The target was a DUF433 domain-containing protein from Halobacteria.

Target sequence: MAEIVKTEGVLGGKARLDGRRIAVLDIAERVLDHGRTPEHVVDQLDITLAEVYAALAYYYEHIDEMNAARERRRERDEQLRRESKAPETIEQ

Starting nanobody (VHH) binder, numbered sequentially along the chain: QVQLQESGGGLVQAGGSLRLSCVASGRSISNDLMVWFRQAPGKERKFVAAIIGGKPAYAESVKGRFTISRDNAKNTVHLQMNSLKPEDTAVYYCHSIDLSRRAAYWGKGTQVTVSS

The predicted pose of the binder on its target:
């Protein structure tokens, strides 16, 4: 369904596709950050083209929310990378 | 810097047809993700149809009845609406998303009313 919903207890309340556990940001990063075509994302995530377009539209309608979500994801990913590399280095 | 103007709305009986147009000025929308949304009174805006690069997609509730198209020479997007139902009654908004500049623009909306 090409609707965007937020549900307490599903993906931490993040904006997502209705009927799926796929966040708007998961779709938007693939297209905008990684250069994937919408059709590729359809294939990759087993969703519809309408769902990809709806997620992109939501992203730009809620840019402050999405920018905050991007920053939290980047900080978390960088922290996880530092933590992973630190244990490997320390083992020696 | 981009202005979008919708037209073609009106009052129509159930089963009838309307053709909406969205004309852009200020810049070319030929590479934009163009979206039609609709909003019934007191409800959230809902996705209807979208097109980028000549590849349309539709909400399930309108698939087979509505057709989105684009005329790049006229900087215009259309929504052909057939087999209209009372639940299609809403203000229809044109939305232009410039993915490369990460900017988006809304039209003013056009009212569509479908009587039973």
């Amino acid at each position: 369904m090409a609707e965007i919903v937020k549900t307490e207890g599903v993906l931490g309340g993040k904006a997502r596709l209705d009927g799926r556990r796929i966040a708007v940001l998961d779709i938007a990063e693939r297209v905008l950050d990684h250069g994937r075509t919408p059709e590729h994302v359809v294939d990759q995530l087993d969703i519809t083209l309408a769902e990809v377009y709806a997620a992109l539209a939501y992203y730009y309608e809620h840019i402050d929310e999405m920018n905050a979500a991007r920053e939290r994801r980047r900080e978390r990913d960088e922290q996880l990378r530092r933590e992973s590399k630190a244990p490997e280095t320390i083992e020696q | 810097q981009v202005q979008l103007q919708e037209s073609g709305g009106g009052l129509v009986q159930a089963g009838g047809s309307l053709r909406l147009s969205c004309v852009a000025s200020g810049r070319s929308i030929s590479n934009d993700l163009m979206v039609w949304f609709r909003q019934a009174p007191g409800k959230e805006r809902k996705f209807v149809a979208a097109i980028i690069g000549g590849k349309p997609a539709y909400a399930e509730s309108v698939k087979g009845r509505f057709t989105i198209s684009r005329d790049n020479a006229k900087n215009t997007v259309h929504l052909q609406m057939n087999s209209l139902k009372p639940e299609d009654t809403a203000v229809y908004y044109c939305h232009s998303i410039d993915l490369s500049r990460r900017a988006a623009y809304w039209g003013k909306g056009t009212q569509v009313t479908v009587s039973s």

All structures and binding effects described here were predicted by computation, and none was measured in the laboratory.

## Variant 1: L99G

The L99G variant was predicted to bind less tightly than the baseline, the best design so far and at this point the starting nanobody. In CDR3, L99 had packed against target L32 and Y60 and made a backbone hydrogen bond to Y60. With glycine, the complex could not be modelled reliably. Removing the side chain probably cost hydrophobic contact and loosened the loop.

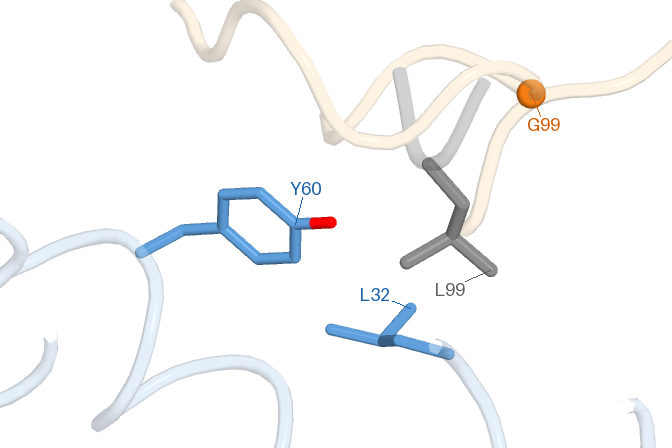
L99G overlaid on the baseline pose near target L32 and Y60, with the old side chain in gray, the new one in orange and target residues in blue. In every panel, a dashed line is a polar contact in that particular model; only those that persist from model to model count as bonds in the text.

## Variant 2: K55E

If tested, K55E was expected to come out behind the baseline. K55, in CDR2, had rested against target E39, with a backbone hydrogen bond to target Y53. The variant had no dependable binding arrangement. Replacing a positive charge with a negative one beside E39 plausibly turned attraction into repulsion.

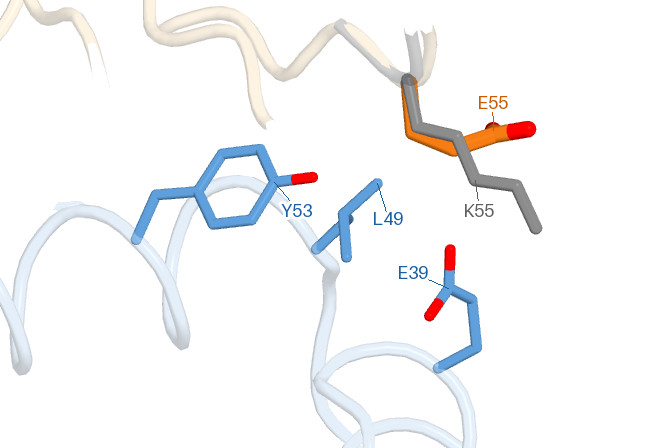
K55E overlaid on the baseline pose, with target E39, L49 and Y53.

## Variant 3: L33F

With L33F, predicted affinity went down. This CDR1 leucine had fitted against Y53 and L56 on a target helix, whereas the phenylalanine variant could not be placed with confidence. Both side chains are hydrophobic, so the larger, rigid ring may simply have been the wrong shape for the space.

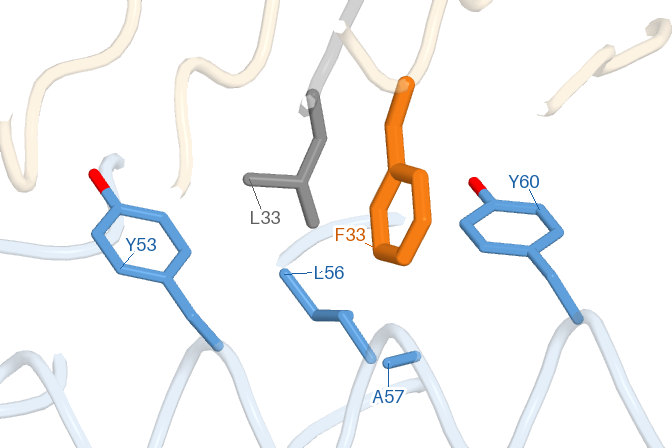
L33F with target Y53, L56, A57 and Y60.

## Variant 4: A50W

Predicted binding after A50W was worse than that of the baseline. Binder A50, in CDR2, had set its methyl group against target Y53. Tryptophan left the binding geometry uncertain, probably because a site suited to so small a side chain had no room for an indole.

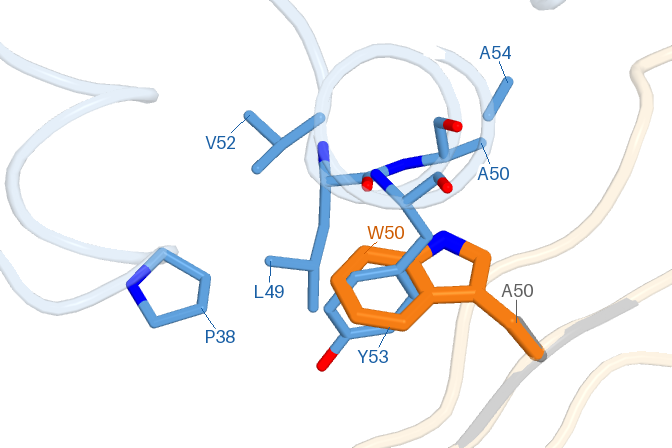
A50W overlaid on the baseline pose, with target P38, L49, A50, V52, Y53 and A54.

## Variant 5: I97P

For I97P, the prediction was weaker binding. I97, in CDR3, had made nonpolar contact with target A57 and Y60, and no reliable complex emerged with proline. Proline has a shorter reach than isoleucine and constrains the backbone, either of which could have disturbed that packing.

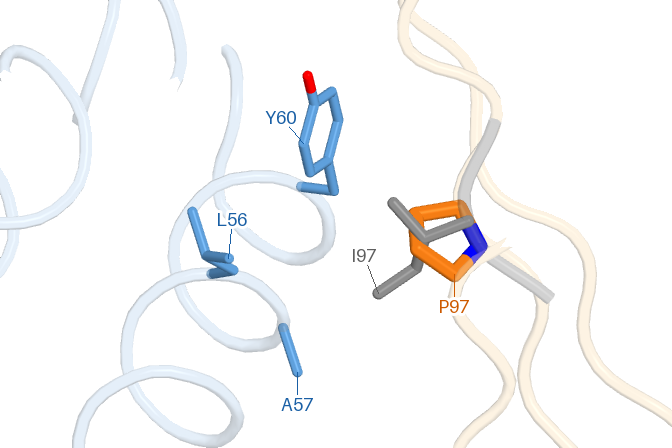
I97P overlaid on the baseline pose, with target L56, A57 and Y60.

## Variant 6: R102W

The R102W variant was modelled as binding less tightly than the baseline. R102, in CDR3, had packed against target Y60 and formed a salt bridge with target D33, although it also lay near the like charge of target R70. The tryptophan variant's position on the target was unresolved. A rigid, neutral ring may have been a poor substitute for a flexible, charged chain.

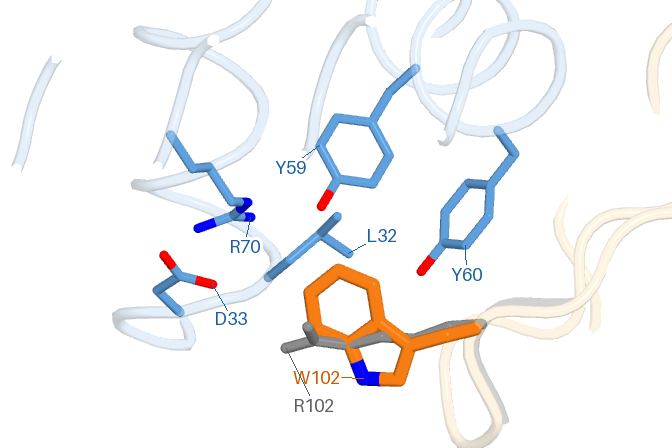
R102W with target L32, D33, Y59, Y60 and R70.

## Variant 7: I97V

I97V was expected to fall behind the baseline. Valine kept the branching and hydrophobicity of this CDR3 residue while removing just one carbon, yet it gave no trustworthy model of the complex. Together with I97P, this suggested that the full length of isoleucine was needed to pack against target A57 and Y60.

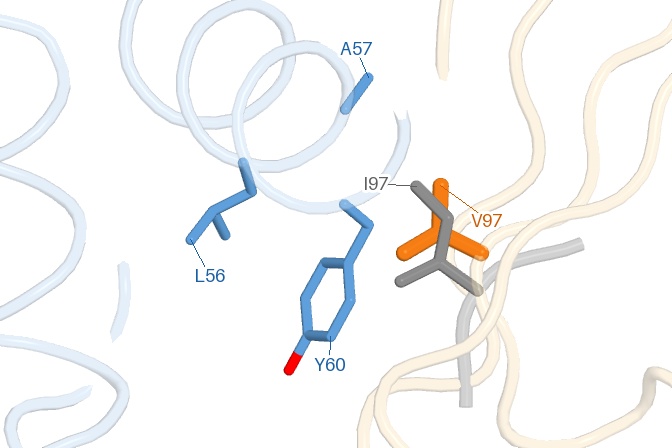
I97V with target L56, A57 and Y60.

## Variant 8: Y58V

With Y58V, predicted affinity went up, and this variant became the baseline. The position, in CDR2, lay at the margin of the interface, where tyrosine and valine alike only grazed target A50. The contacts therefore did not explain the gain.

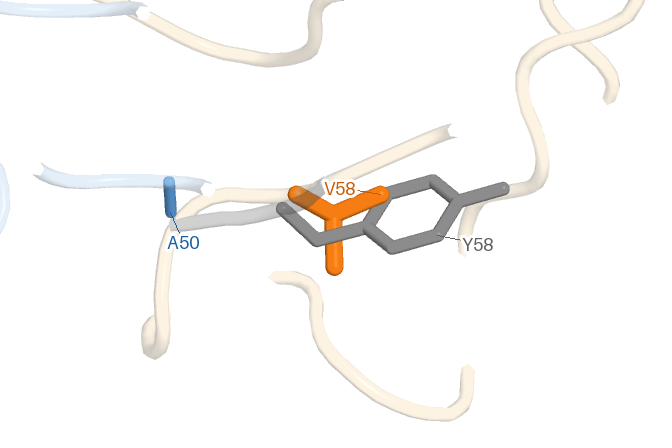
Y58V with target A50.

## Variant 9: K55I

Predicted binding after K55I was poorer than that of the new baseline. There, CDR2 residue K55 formed a salt bridge with target E39, in addition to packing against it and making the backbone hydrogen bond to target Y53. Isoleucine yielded no convincing complex. Since a neutral replacement also lost ground, the positive charge itself appeared to be useful.

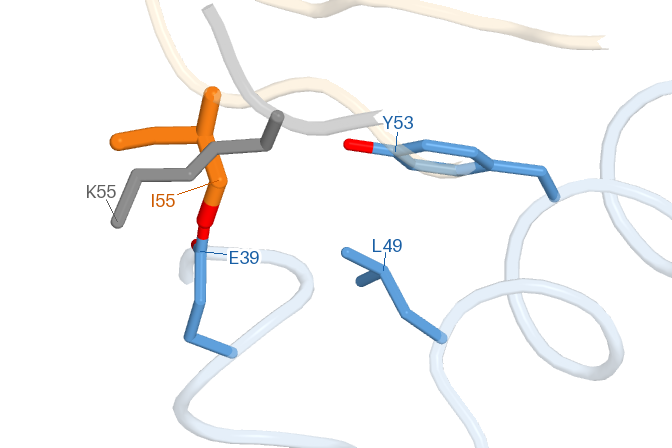
K55I with target E39, L49 and Y53.

## Variant 10: L33F

For L33F, now on the Y58V background, the prediction was much weaker binding. The CDR1 leucine still lay against target Y53 and L56, and phenylalanine again prevented a reliable placement. The repeated loss supported the inference that this site had little tolerance for a bulkier ring.

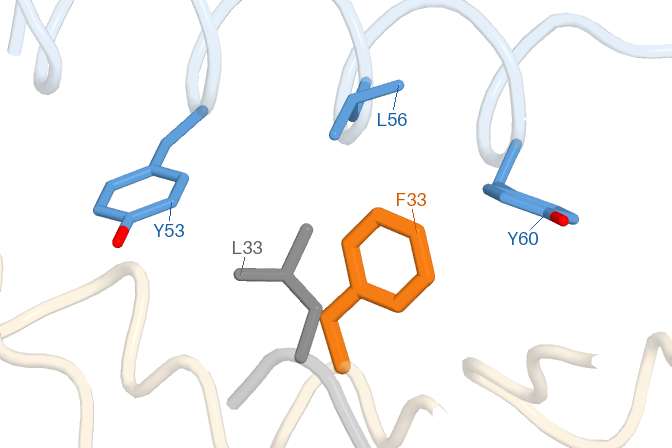
L33F with target Y53, L56 and Y60.

## Variant 11: K55E

The K55E variant of the Y58V design was predicted to bind less tightly than the baseline. The mutation removed the CDR2 lysine that paired with target E39, and the binding mode again became uncertain. All the results at this position were consistent with a preference for a positive partner opposite that glutamate.

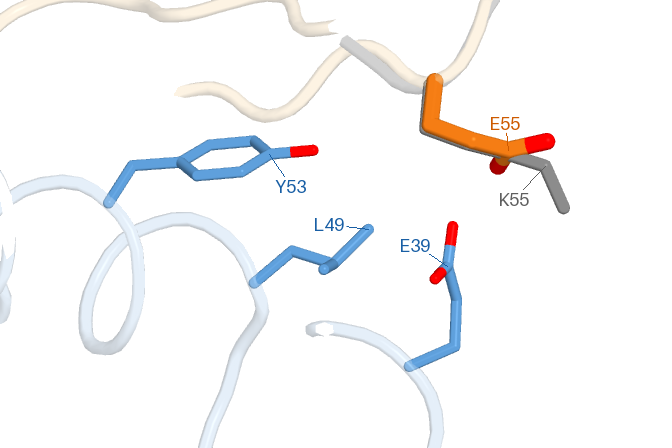
K55E with target E39, L49 and Y53.

## Variant 12: V35D

If tested, V35D was expected to come out far behind the baseline. V35, in CDR1, had made only marginal contact with target A57, but with aspartate no credible complex was obtained. The likely cost was placing a charge in nonpolar surroundings, where it would have to shed water without gaining a partner. The nanobody's own fold might also have suffered.

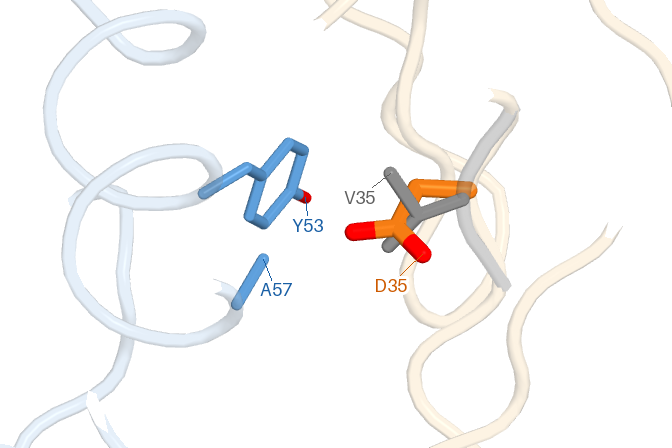
V35D overlaid on the baseline pose, with target Y53 and A57.

## Variant 13: I51V

With I51V, predicted affinity rose sharply, and the baseline became Y58V+I51V. In CDR2, I51 had made no consistent contact with the target, while V51 just brushed target Y53. So faint a contact did not account for the size of the gain. The smaller side chain may have let the loop settle differently.

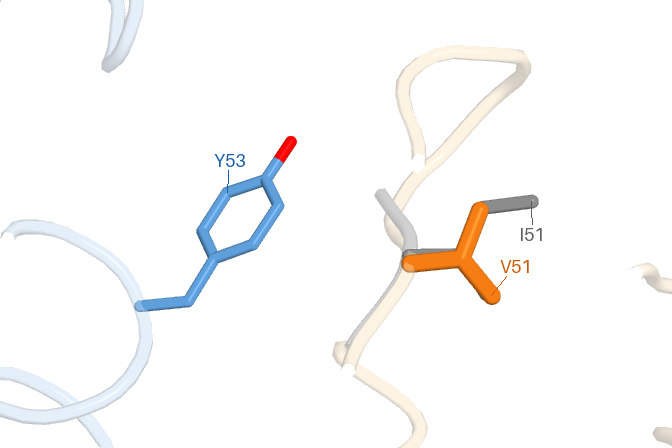
I51V with target Y53.

## Variant 14: R102T

Predicted binding after R102T was far worse than that of the baseline. By this stage, R102 in CDR3 packed against target Y60 but no longer showed the salt bridge to target D33. Threonine hardly reached Y60, which suggested that the length of the arginine side chain mattered even without that charge pair.

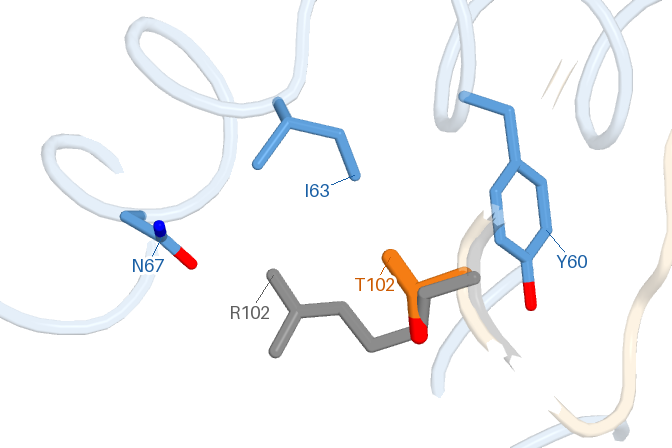
R102T with target Y60, I63 and N67.

## Variant 15: R102Y

For R102Y, the prediction was reduced binding. Tyrosine preserved this CDR3 position's packing against target Y60, which may explain why the loss was smaller than with threonine. The contacts did not show why it still fell short. Arginine's flexibility or positive charge may have contributed, since all three replacements lacked both.

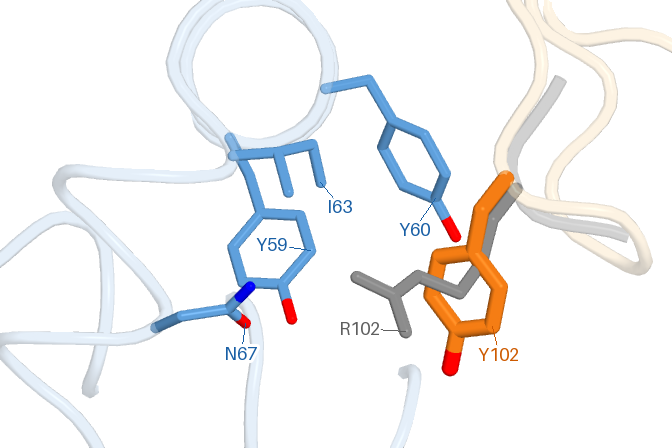
R102Y with target Y59, Y60, I63 and N67.

## Variant 16: A57N

The A57N variant was predicted to bind far less tightly than the baseline. Binder A57, in CDR2, had nestled among target L49, A50 and Y53. With asparagine, the nanobody could not be confidently positioned. A larger, polar amide probably crowded this snug, mostly nonpolar site and left its hydrogen-bonding groups unsatisfied.

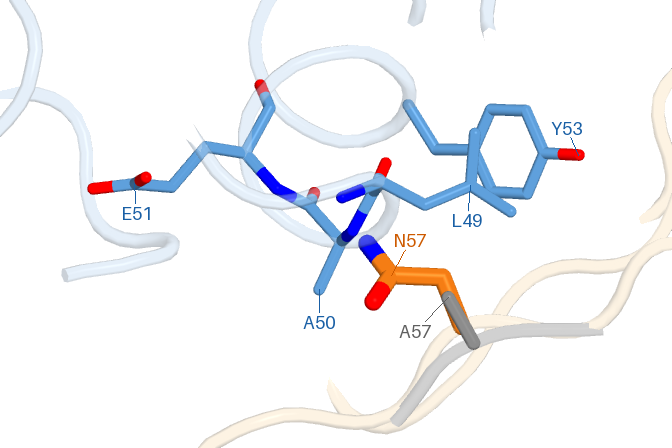
A57N overlaid on the baseline pose, with target L49, A50, E51 and Y53.

## Variant 17: L99F

L99F was expected to finish well behind the baseline. Phenylalanine kept the CDR3 leucine's packing against target L32 and Y60 and added contact with target L56, but the backbone hydrogen bond to Y60 disappeared. The ring may have shifted the loop out of hydrogen-bonding position, at a cost that the extra packing did not repay.

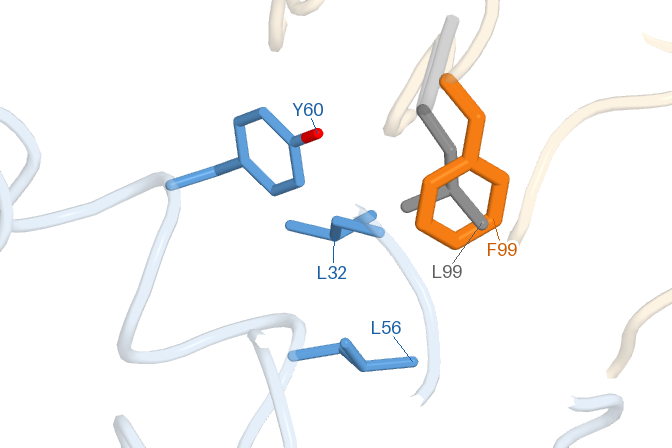
L99F with target L32, L56 and Y60.

## Variant 18: I52L

With I52L, predicted affinity increased markedly, and the mutation was carried forward into the baseline. In CDR2, I52 had packed against target Y53 alone, whereas L52 met both Y53 and target P38. Leucine is the same size as isoleucine but branches farther from the backbone, which probably let it reach the nonpolar proline ring without adding bulk.

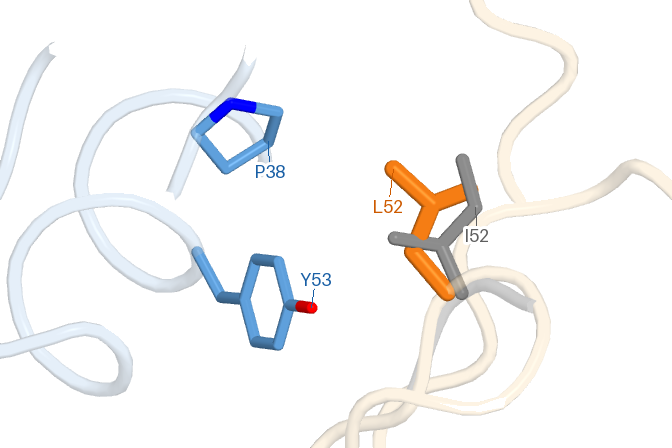
I52L with target P38 and Y53.

## Variant 19: L99Y

Predicted binding after L99Y was much worse than that of the baseline, in which CDR3 residue L99 packed against target Y60 and made the backbone hydrogen bond to it. Tyrosine contacted target L32 as well as Y60 but, like phenylalanine, lost that bond. Elsewhere, binder K46 lost contact with target E3, and binder K55 with target E39. These distant changes suggested that the ring had displaced the nanobody as a whole.

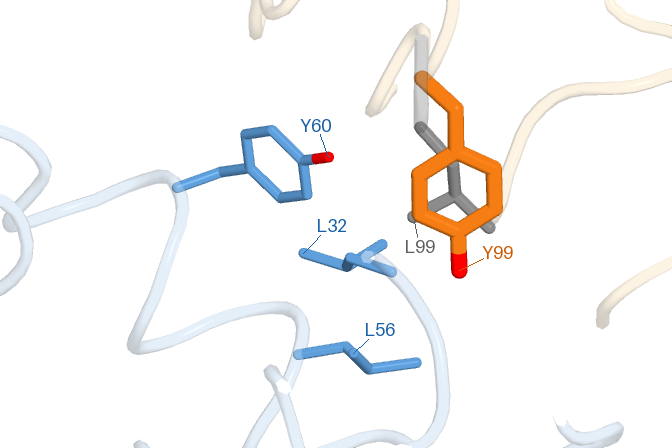
L99Y with target L32, L56 and Y60.

## Final design and target preferences

The best design was Y58V+I51V+I52L, with all three mutations in CDR2. It was predicted to bind far better than the starting nanobody, and its interface was modelled with confidence.

Final sequence: QVQLQESGGGLVQAGGSLRLSCVASGRSISNDLMVWFRQAPGKERKFVAAVLGGKPAVAESVKGRFTISRDNAKNTVHLQMNSLKPEDTAVYYCHSIDLSRRAAYWGKGTQVTVSS

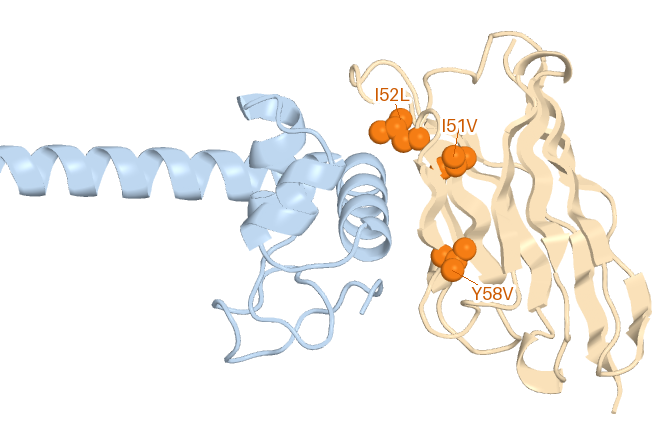
The final complex, with the target in pale blue, the binder in pale orange and side chains that differ from the start as orange spheres.

The predictions favored close nonpolar packing along the target surface running from L49 to E61, centered on Y53 and Y60. Around target Y53, they favored alanine at binder positions 50 and 57, leucine at 33, and leucine at 52, which also reached target P38. Around target Y60, they favored isoleucine at binder position 97, arginine at 102, and leucine at 99 with its backbone hydrogen bond intact. Lysine was preferred at binder position 55, opposite target E39. Valine was preferred at binder positions 51 and 58, for reasons the contacts left unclear.

Several other residues supported the final interface but were never varied. Binder F47 covered target A2, A50, Y53 and A54, binder F37 met target A57, and binder K46 met target E3. Binder H95 and W106 both hydrogen-bonded to target E61.

On the binder, the predictions argued against aromatic rings at 33, 50, 99 and 102, shorter side chains at 97, 99 and 102, aspartate at 35, asparagine at 57, and loss of the positive charge at 55. Overall, they favored well-fitted aliphatic side chains that preserved the backbone hydrogen bonds over bulkier ones that touched more of the target.